Engineer: The site on bacterial photosystem I assembly protein Ycf3 mixes greasy helix surfaces with asparagines and charged side chains. A binder has to cover the hydrophobic parts without stranding polar groups away from water.

The target sequence is MLYDSQGQYPKALPLYERALAIREASLGESHPSVATSLNNLAGLYKSQGQYPEALPLYERALAIREASLGESHPSVATSLNNLALLYKSQGQYPEALPLYERALAIREASLGESHPDVATSLNNLAGLYLSQGQYQEALPLVQRALNIMKDILGAAHPNTVIIANNLDYVKKHIK

The starting 74-residue minibinder is SFKEELEAFEDALEEIMASDEGDDEQLENLSFLQAKLLVFLDEAKNEKERKEVRDLINKVDAIIEKAEREYNFQ

A model of the two together, with the target as the first chain:
Amino acid sequence: MLYDSQGQYPKALPLYERALAIREASLGESHPSVATSLNNLAGLYKSQGQYPEALPLYERALAIREASLGESHPSVATSLNNLALLYKSQGQYPEALPLYERALAIREASLGESHPDVATSLNNLAGLYLSQGQYQEALPLVQRALNIMKDILGAAHPNTVIIANNLDYVKKHIK
Amino acid sequence: SFKEELEAFEDALEEIMASDEGDDEQLENLSFLQAKLLVFLDEAKNEKERKEVRDLINKVDAIIEKAEREYNFQ
């Protein structure tokens, strides 16, 4: 059924490279669907700890989406979050910060301040501050994210519980 | 046959989406499925078949975009 690692296709990396090449050849190197394939390949590199290989792929995906969809398109926010997470994973917090901030601003402007995607961006930005021990900066972001998710998903939903735990953690460290 | 292979891809997608696997594993499985679908698209013999595969690829792409938003939630 699936052609995963069971012998019908080579290892995942060559498959993702072939998929990218197919899209580039059929749609052109600057098509938005190429950005999706670039993100998939970058994600594979990131999962294997190959951050130097992932970085230019995420950057290229971002550039394609900015040029083809506009700098304030929600897909650009997703690309910014991916790039920010890569920097954060390497402890490069100053590089991640403006990317998360821009992603949040895009989502707020395009989707509204109480949209679930905004709550995700708030939680991600708070997580970056928490990684640096900046609890005062994280507090309002986590609280706002929690309020949105409680309202949409309910207090018992796993994602709401995760944010509630983050809030408890933040409050504990401010004292 | 083409129809059987296409149905197998659709079943695989349903299995991935029904799985209780972690968010990281789900995104990897979706990405792998999308890559296999692109190879399958390249092998399609006529525009009717290409359209059917492309429609499924577009569906999987949208699911991946949504999963990427949720994956970064933590």

How do they meet?

Analyst: Every structure and binding effect here is a prediction, with no measurement behind it. The binder's second helix lies against target Leu15, Tyr16 and Ala19. Its third helix forms salt bridges to target Arg23 and Asp117, and its tail reaches target Ile163. The best design so far serves as the template for each variant.

Engineer: What do p.Lys36Tyr and p.Val39Tyr do in the second helix?

Analyst: They are predicted to be severely damaging. Binder Lys36 and Val39 both rest on target Leu15, with Val39 also touching Arg18. Two bulky rings may crowd that surface, but the variant has no reliable docked structure to show it.

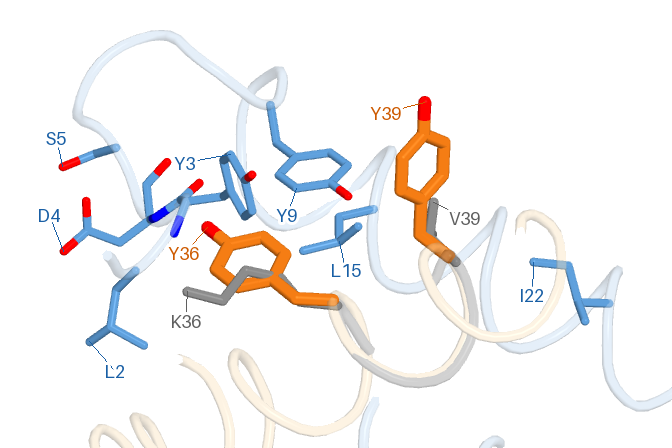
p.Lys36Tyr and p.Val39Tyr overlaid on the template pose near target Leu15 and Ile22, with old side chains gray, new ones orange and target residues blue. Only one of the repeated predictions is pictured each time, with dashes for its possible hydrogen bonds; the text goes by what most predictions agree on, which may be fewer bonds.

Engineer: And p.Glu65Val in the third helix, with p.Tyr71Phe in the tail?

Analyst: Predicted affinity falls. In the template, Glu65 hydrogen-bonds to target Ser75 and Tyr71 leans on target Leu85. Valine cannot make that bond, but the variant's placement is uncertain and either substitution could be responsible.

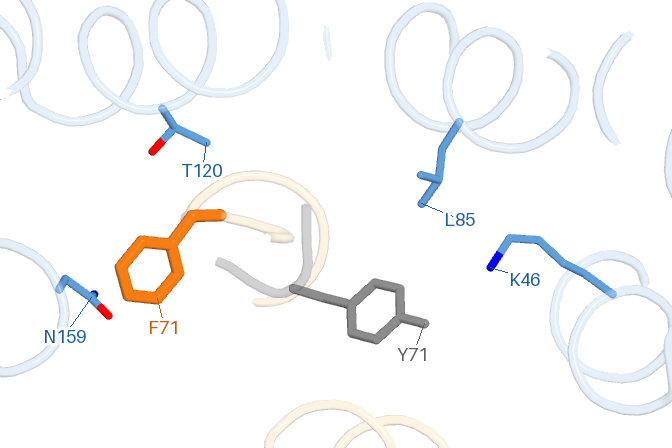
p.Tyr71Phe overlaid on the template pose near target Leu85 and Thr120.

Engineer: What about p.Val39Leu with p.Phe73Gln?

Analyst: Predicted affinity falls steeply, and no dependable pose emerges. The template's Phe73 sits against target Thr120, Met149, Asn159 and Ile163. Polar glutamine may replace that ring poorly, though the larger leucine could also disturb packing at target Leu15.

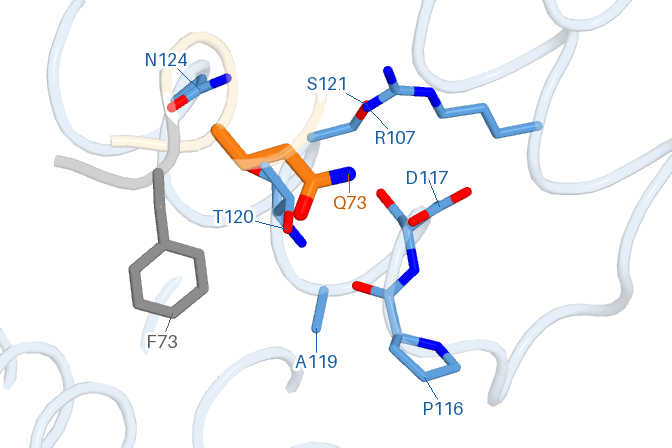
p.Phe73Gln overlaid on the template pose near target Asp117, Thr120 and Asn124.

Engineer: How does p.Leu38Asp fare alongside p.Phe73His?

Analyst: This pair is predicted to be very damaging. The template's Leu38 covers target Ala19 and Arg23, so hydrophobic contacts in both helix and tail give way to polar groups. The model cannot place this variant convincingly, and the two effects remain entangled.

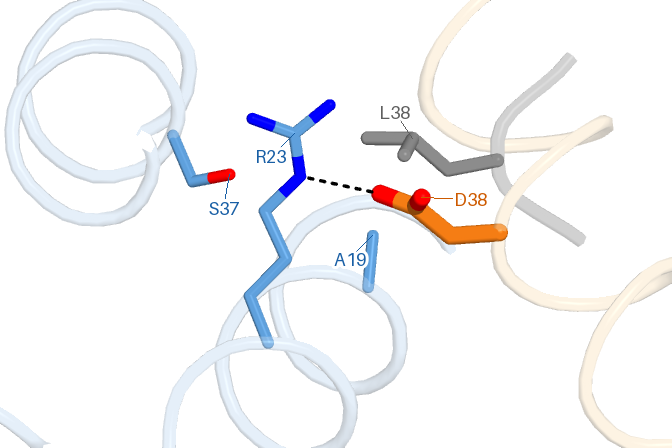
p.Leu38Asp with target Ala19, Arg23 and Ser37.

Engineer: What happens with p.Ser31Thr and p.Phe32Tyr in the second helix?

Analyst: Predicted affinity rises sharply, and this becomes the template. Binder Ser31 hydrogen-bonds to target Asn40, whereas Thr31 bonds to Tyr16 while packing against both. Binder Tyr32 keeps phenylalanine's contacts with target Tyr3, Ala12, Leu15 and Tyr16 and adds Leu2. Elsewhere, binder Glu68 gains a bond to target Asn39, while Tyr71 leaves target Leu85. Small additions that preserve the ring seem to suit this patch, though the credit cannot be divided.

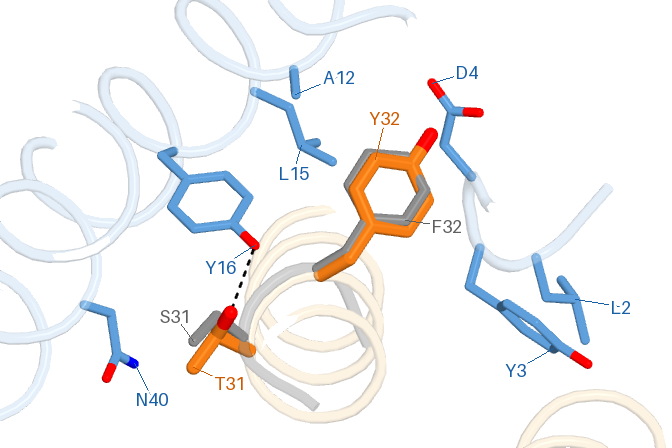
p.Ser31Thr and p.Phe32Tyr with target Leu2, Tyr3, Leu15, Tyr16 and Asn40.

Engineer: And p.Glu28Met with p.Gln34Leu, on the same helix?

Analyst: A large drop in affinity is predicted. Binder Met28 touches target Ser5 and Tyr9 but lacks glutamate's hydrogen bond to Tyr9. Binder Leu34 settles on target Arg23, which glutamine only grazes. Binder Tyr32 also loses packing on target Tyr16, and Glu68 lets go of target Asn39 and Thr78. The new greasy contacts apparently cannot repay those losses.

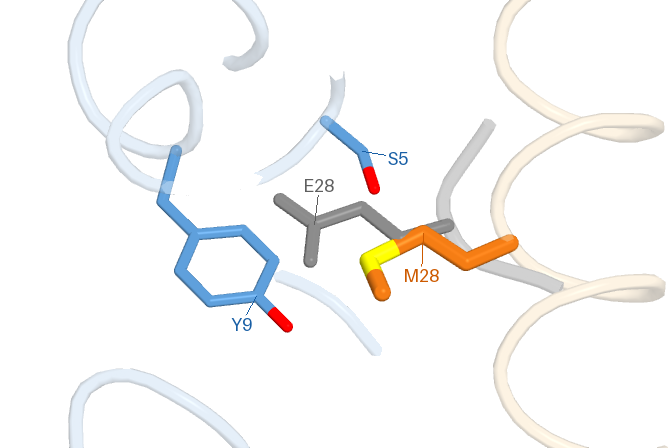
p.Glu28Met with target Ser5 and Tyr9.

Engineer: What about p.Tyr32Asp with p.Ile64Ser?

Analyst: They are predicted to be heavily damaging. Binder Asp32 only skims target Leu15 and Tyr16, the pose moves, and Thr31 loses its bond to target Tyr16. Binder position 64 makes little contact before or after. Replacing a well-packed ring with a small charge is the likelier cause, although serine might unsettle the binder's own helix.

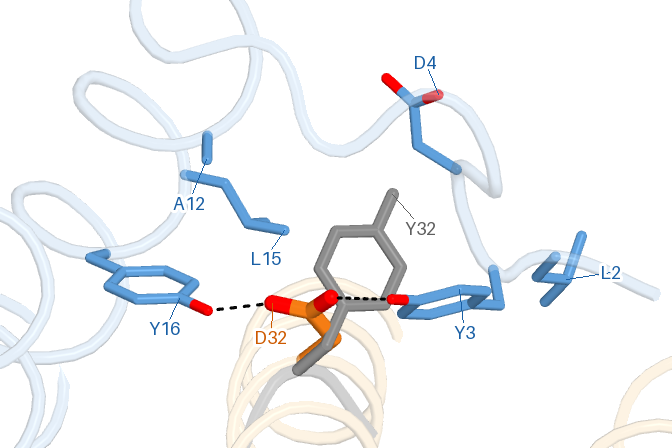
p.Tyr32Asp with target Tyr3, Ala12, Leu15 and Tyr16.

Engineer: What does p.Asn72Val do in the tail?

Analyst: It is predicted to be strongly advantageous and joins the template. Binder Asn72 hydrogen-bonds to target Asn82 and, through its backbone, Asn124. Valine instead nestles against target Asn159, Ile162 and Ile163. Binder Phe73 gives up packing on target Ile163 and Asn123 but gains a backbone bond to Asn123. Shielding the isoleucines with a branched hydrocarbon is plausibly worth more than the original bonds.

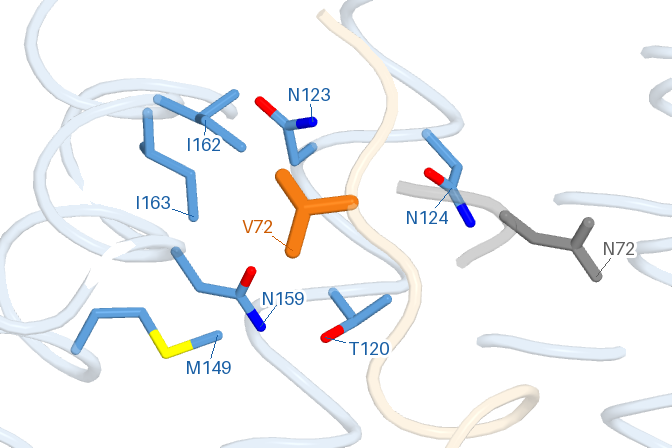
p.Asn72Val with target Asn159, Ile162 and Ile163, the old binder overlaid on the new pose.

Engineer: And p.Glu68Gln in the third helix?

Analyst: Predicted affinity falls. Binder Glu68 hydrogen-bonds to target Asn39 and lies against Thr78, while glutamine only brushes that region. Their shapes are similar, which suggests the charged carboxylate is the better partner for these polar surroundings.

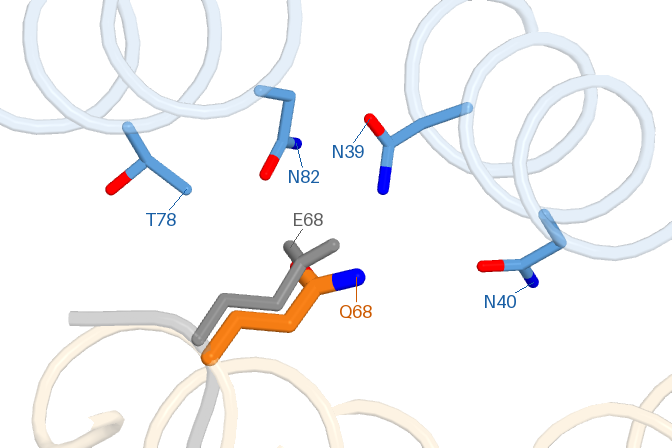
p.Glu68Gln with target Asn39, Asn40, Thr78 and Asn82.

Engineer: What does p.Leu38Asp do by itself?

Analyst: Alone, it is predicted to be severely damaging. Binder Asp38 still touches target Ala19 and Arg23 and even forms a salt bridge with the arginine. Yet binder Tyr32 loses packing on target Tyr16, and hydrogen bonds to target Asn39 and Asn159 disappear. Stripping water from a carboxylate beside alanine probably costs more than the bridge returns, which also fits the earlier variant containing it.

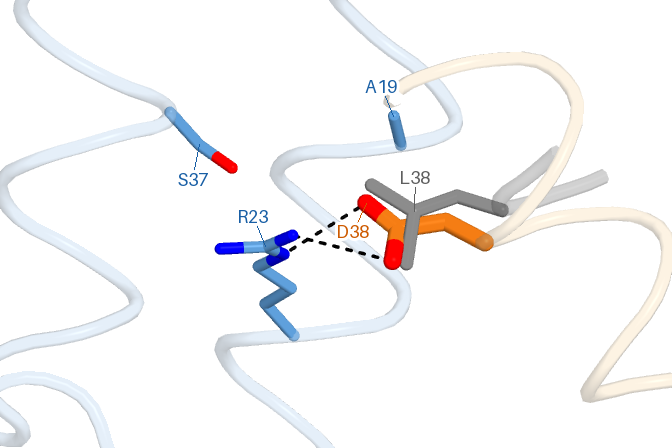
p.Leu38Asp beside target Ala19, Arg23 and Ser37.

Engineer: How about p.Glu25Val in the second helix?

Analyst: It is predicted to be tolerated, with affinity about level, so the template stays. Neither side chain makes lasting contact with the target, presumably leaving little to gain or lose.

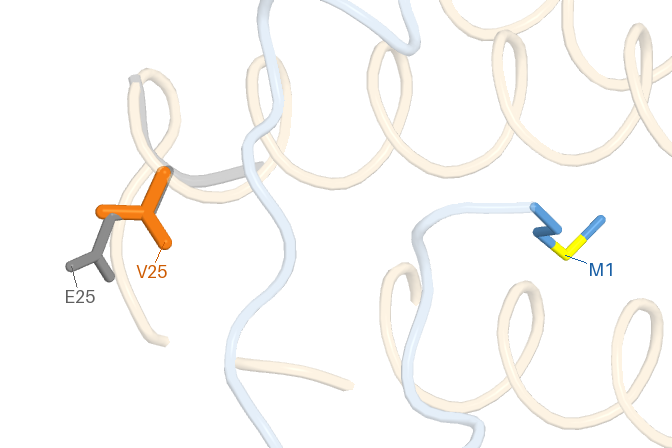
p.Glu25Val with target Met1.

Engineer: And p.Ile57Val in the third helix, with p.Tyr71Arg?

Analyst: Predicted affinity rises, and both enter the template. Binder position 57 only grazes target Arg23 with either side chain. Binder Tyr71 lightly touches target Thr120 and Asn124, and arginine just Thr120. These contacts do not explain the gain or show which substitution provides it.

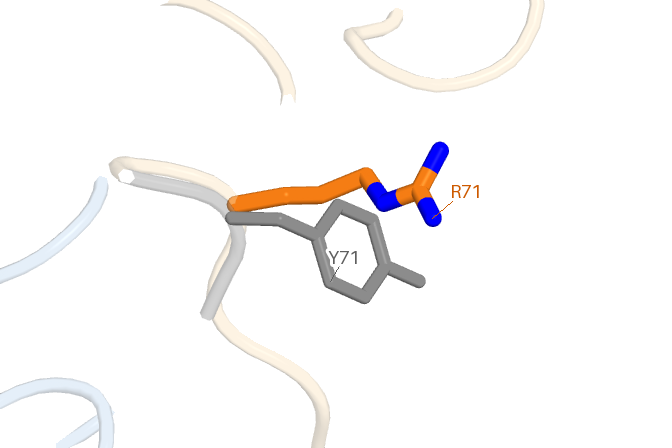
p.Tyr71Arg, with no target residue near enough to be drawn.

Engineer: What comes of combining p.Glu68Gln with p.Phe73His?

Analyst: The combination is predicted to be highly damaging. Binder Gln68 now hydrogen-bonds to target Asn40 as well as Asn39. Binder His73 retains phenylalanine's packing on target Leu85 and backbone bonds to Asn123 and Asn166. The contacts therefore offer no clear explanation. The lost charge may matter, as it seems to alone, and histidine's polarity may add to the cost.

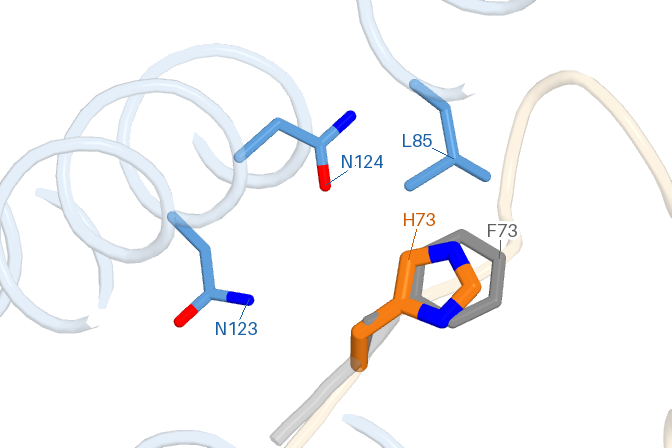
p.Phe73His with target Leu85, Asn123 and Asn124.

Engineer: What about p.Val72Ile with p.Phe73Trp?

Analyst: Predicted affinity is essentially unchanged, so neither is adopted. Binder Ile72 keeps valine's contacts and adds target Asn123. Binder Trp73 trades target Leu85 for Asn124, Gly127, Leu130 and Asn166, while Glu70 loses its backbone bond to target Asn159. The site seems to accommodate larger hydrophobic groups without rewarding them.

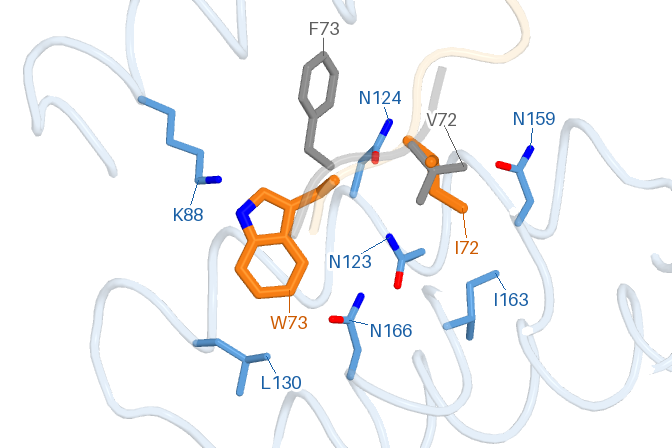
p.Val72Ile and p.Phe73Trp with target Asn123, Leu130, Ile163 and Asn166.

Engineer: And p.Gln26Lys with p.Asp42Thr in the second helix?

Analyst: Both together are predicted to be tolerated, with no real gain, and the template stands. Binder position 26 has no persistent partner either way, and Thr42 rests on target Ile22 just as aspartate does. Charge appears unimportant for that contact.

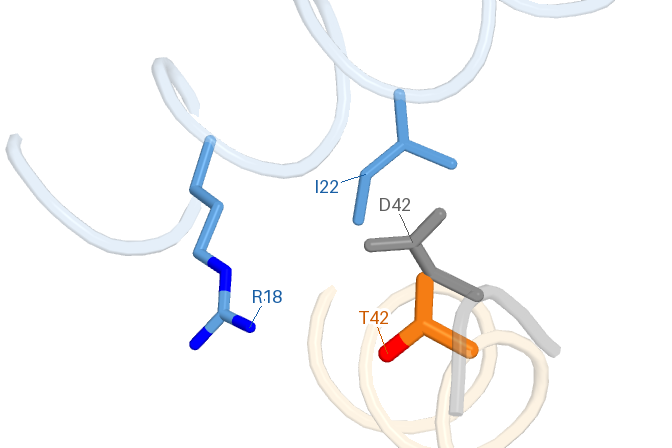
p.Asp42Thr with target Arg18 and Ile22.

Engineer: Which design comes out best overall?

Analyst: The one carrying p.Ser31Thr, p.Phe32Tyr, p.Ile57Val, p.Tyr71Arg and p.Asn72Val. Its predicted binding is far better than the starting design's, and its interface is modelled with confidence.

Its sequence is SFKEELEAFEDALEEIMASDEGDDEQLENLTYLQAKLLVFLDEAKNEKERKEVRDLVNKVDAIIEKAERERVFQ

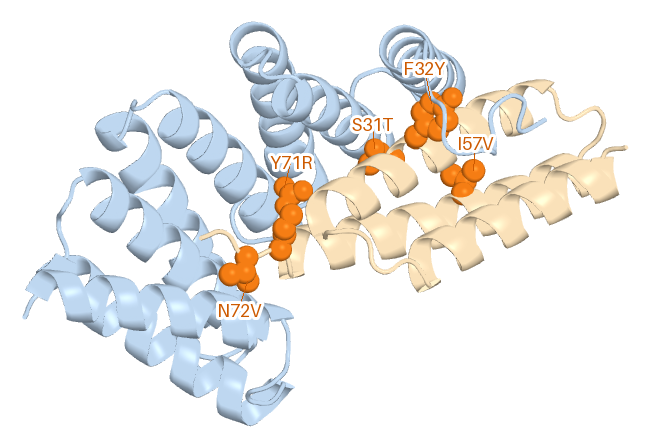
The final complex, with the target pale blue, the binder pale orange and side chains that differ from the start as orange spheres.

Engineer: So what does this target want from a binder?

Analyst: The predictions favor two hydrophobic anchors with polar contacts between them. In the binder's second helix, they favor Thr31 and aromatic Tyr32 against the target's Leu15 and Tyr16 patch, with nonpolar Leu38 over target Ala19. In the tail, they favor a branched hydrophobic residue at 72 against target Ile162 and Ile163, and phenylalanine or tryptophan at 73. Between these, binder Glu68 is preferred to glutamine at target Asn39. Binder Asp61, Glu65 and Arg69 pair with target Arg23, Ser75 and Asp117, though none is varied alone. Val57 and Arg71 are favored together for unclear reasons.

The clearest thing to avoid is aspartate at binder position 38, even with a salt bridge available. Paired substitutions also caution against aspartate at 32, glutamine or histidine at 73, bulkier residues at 36 and 39, and greasy replacements at 28, 34 and 65.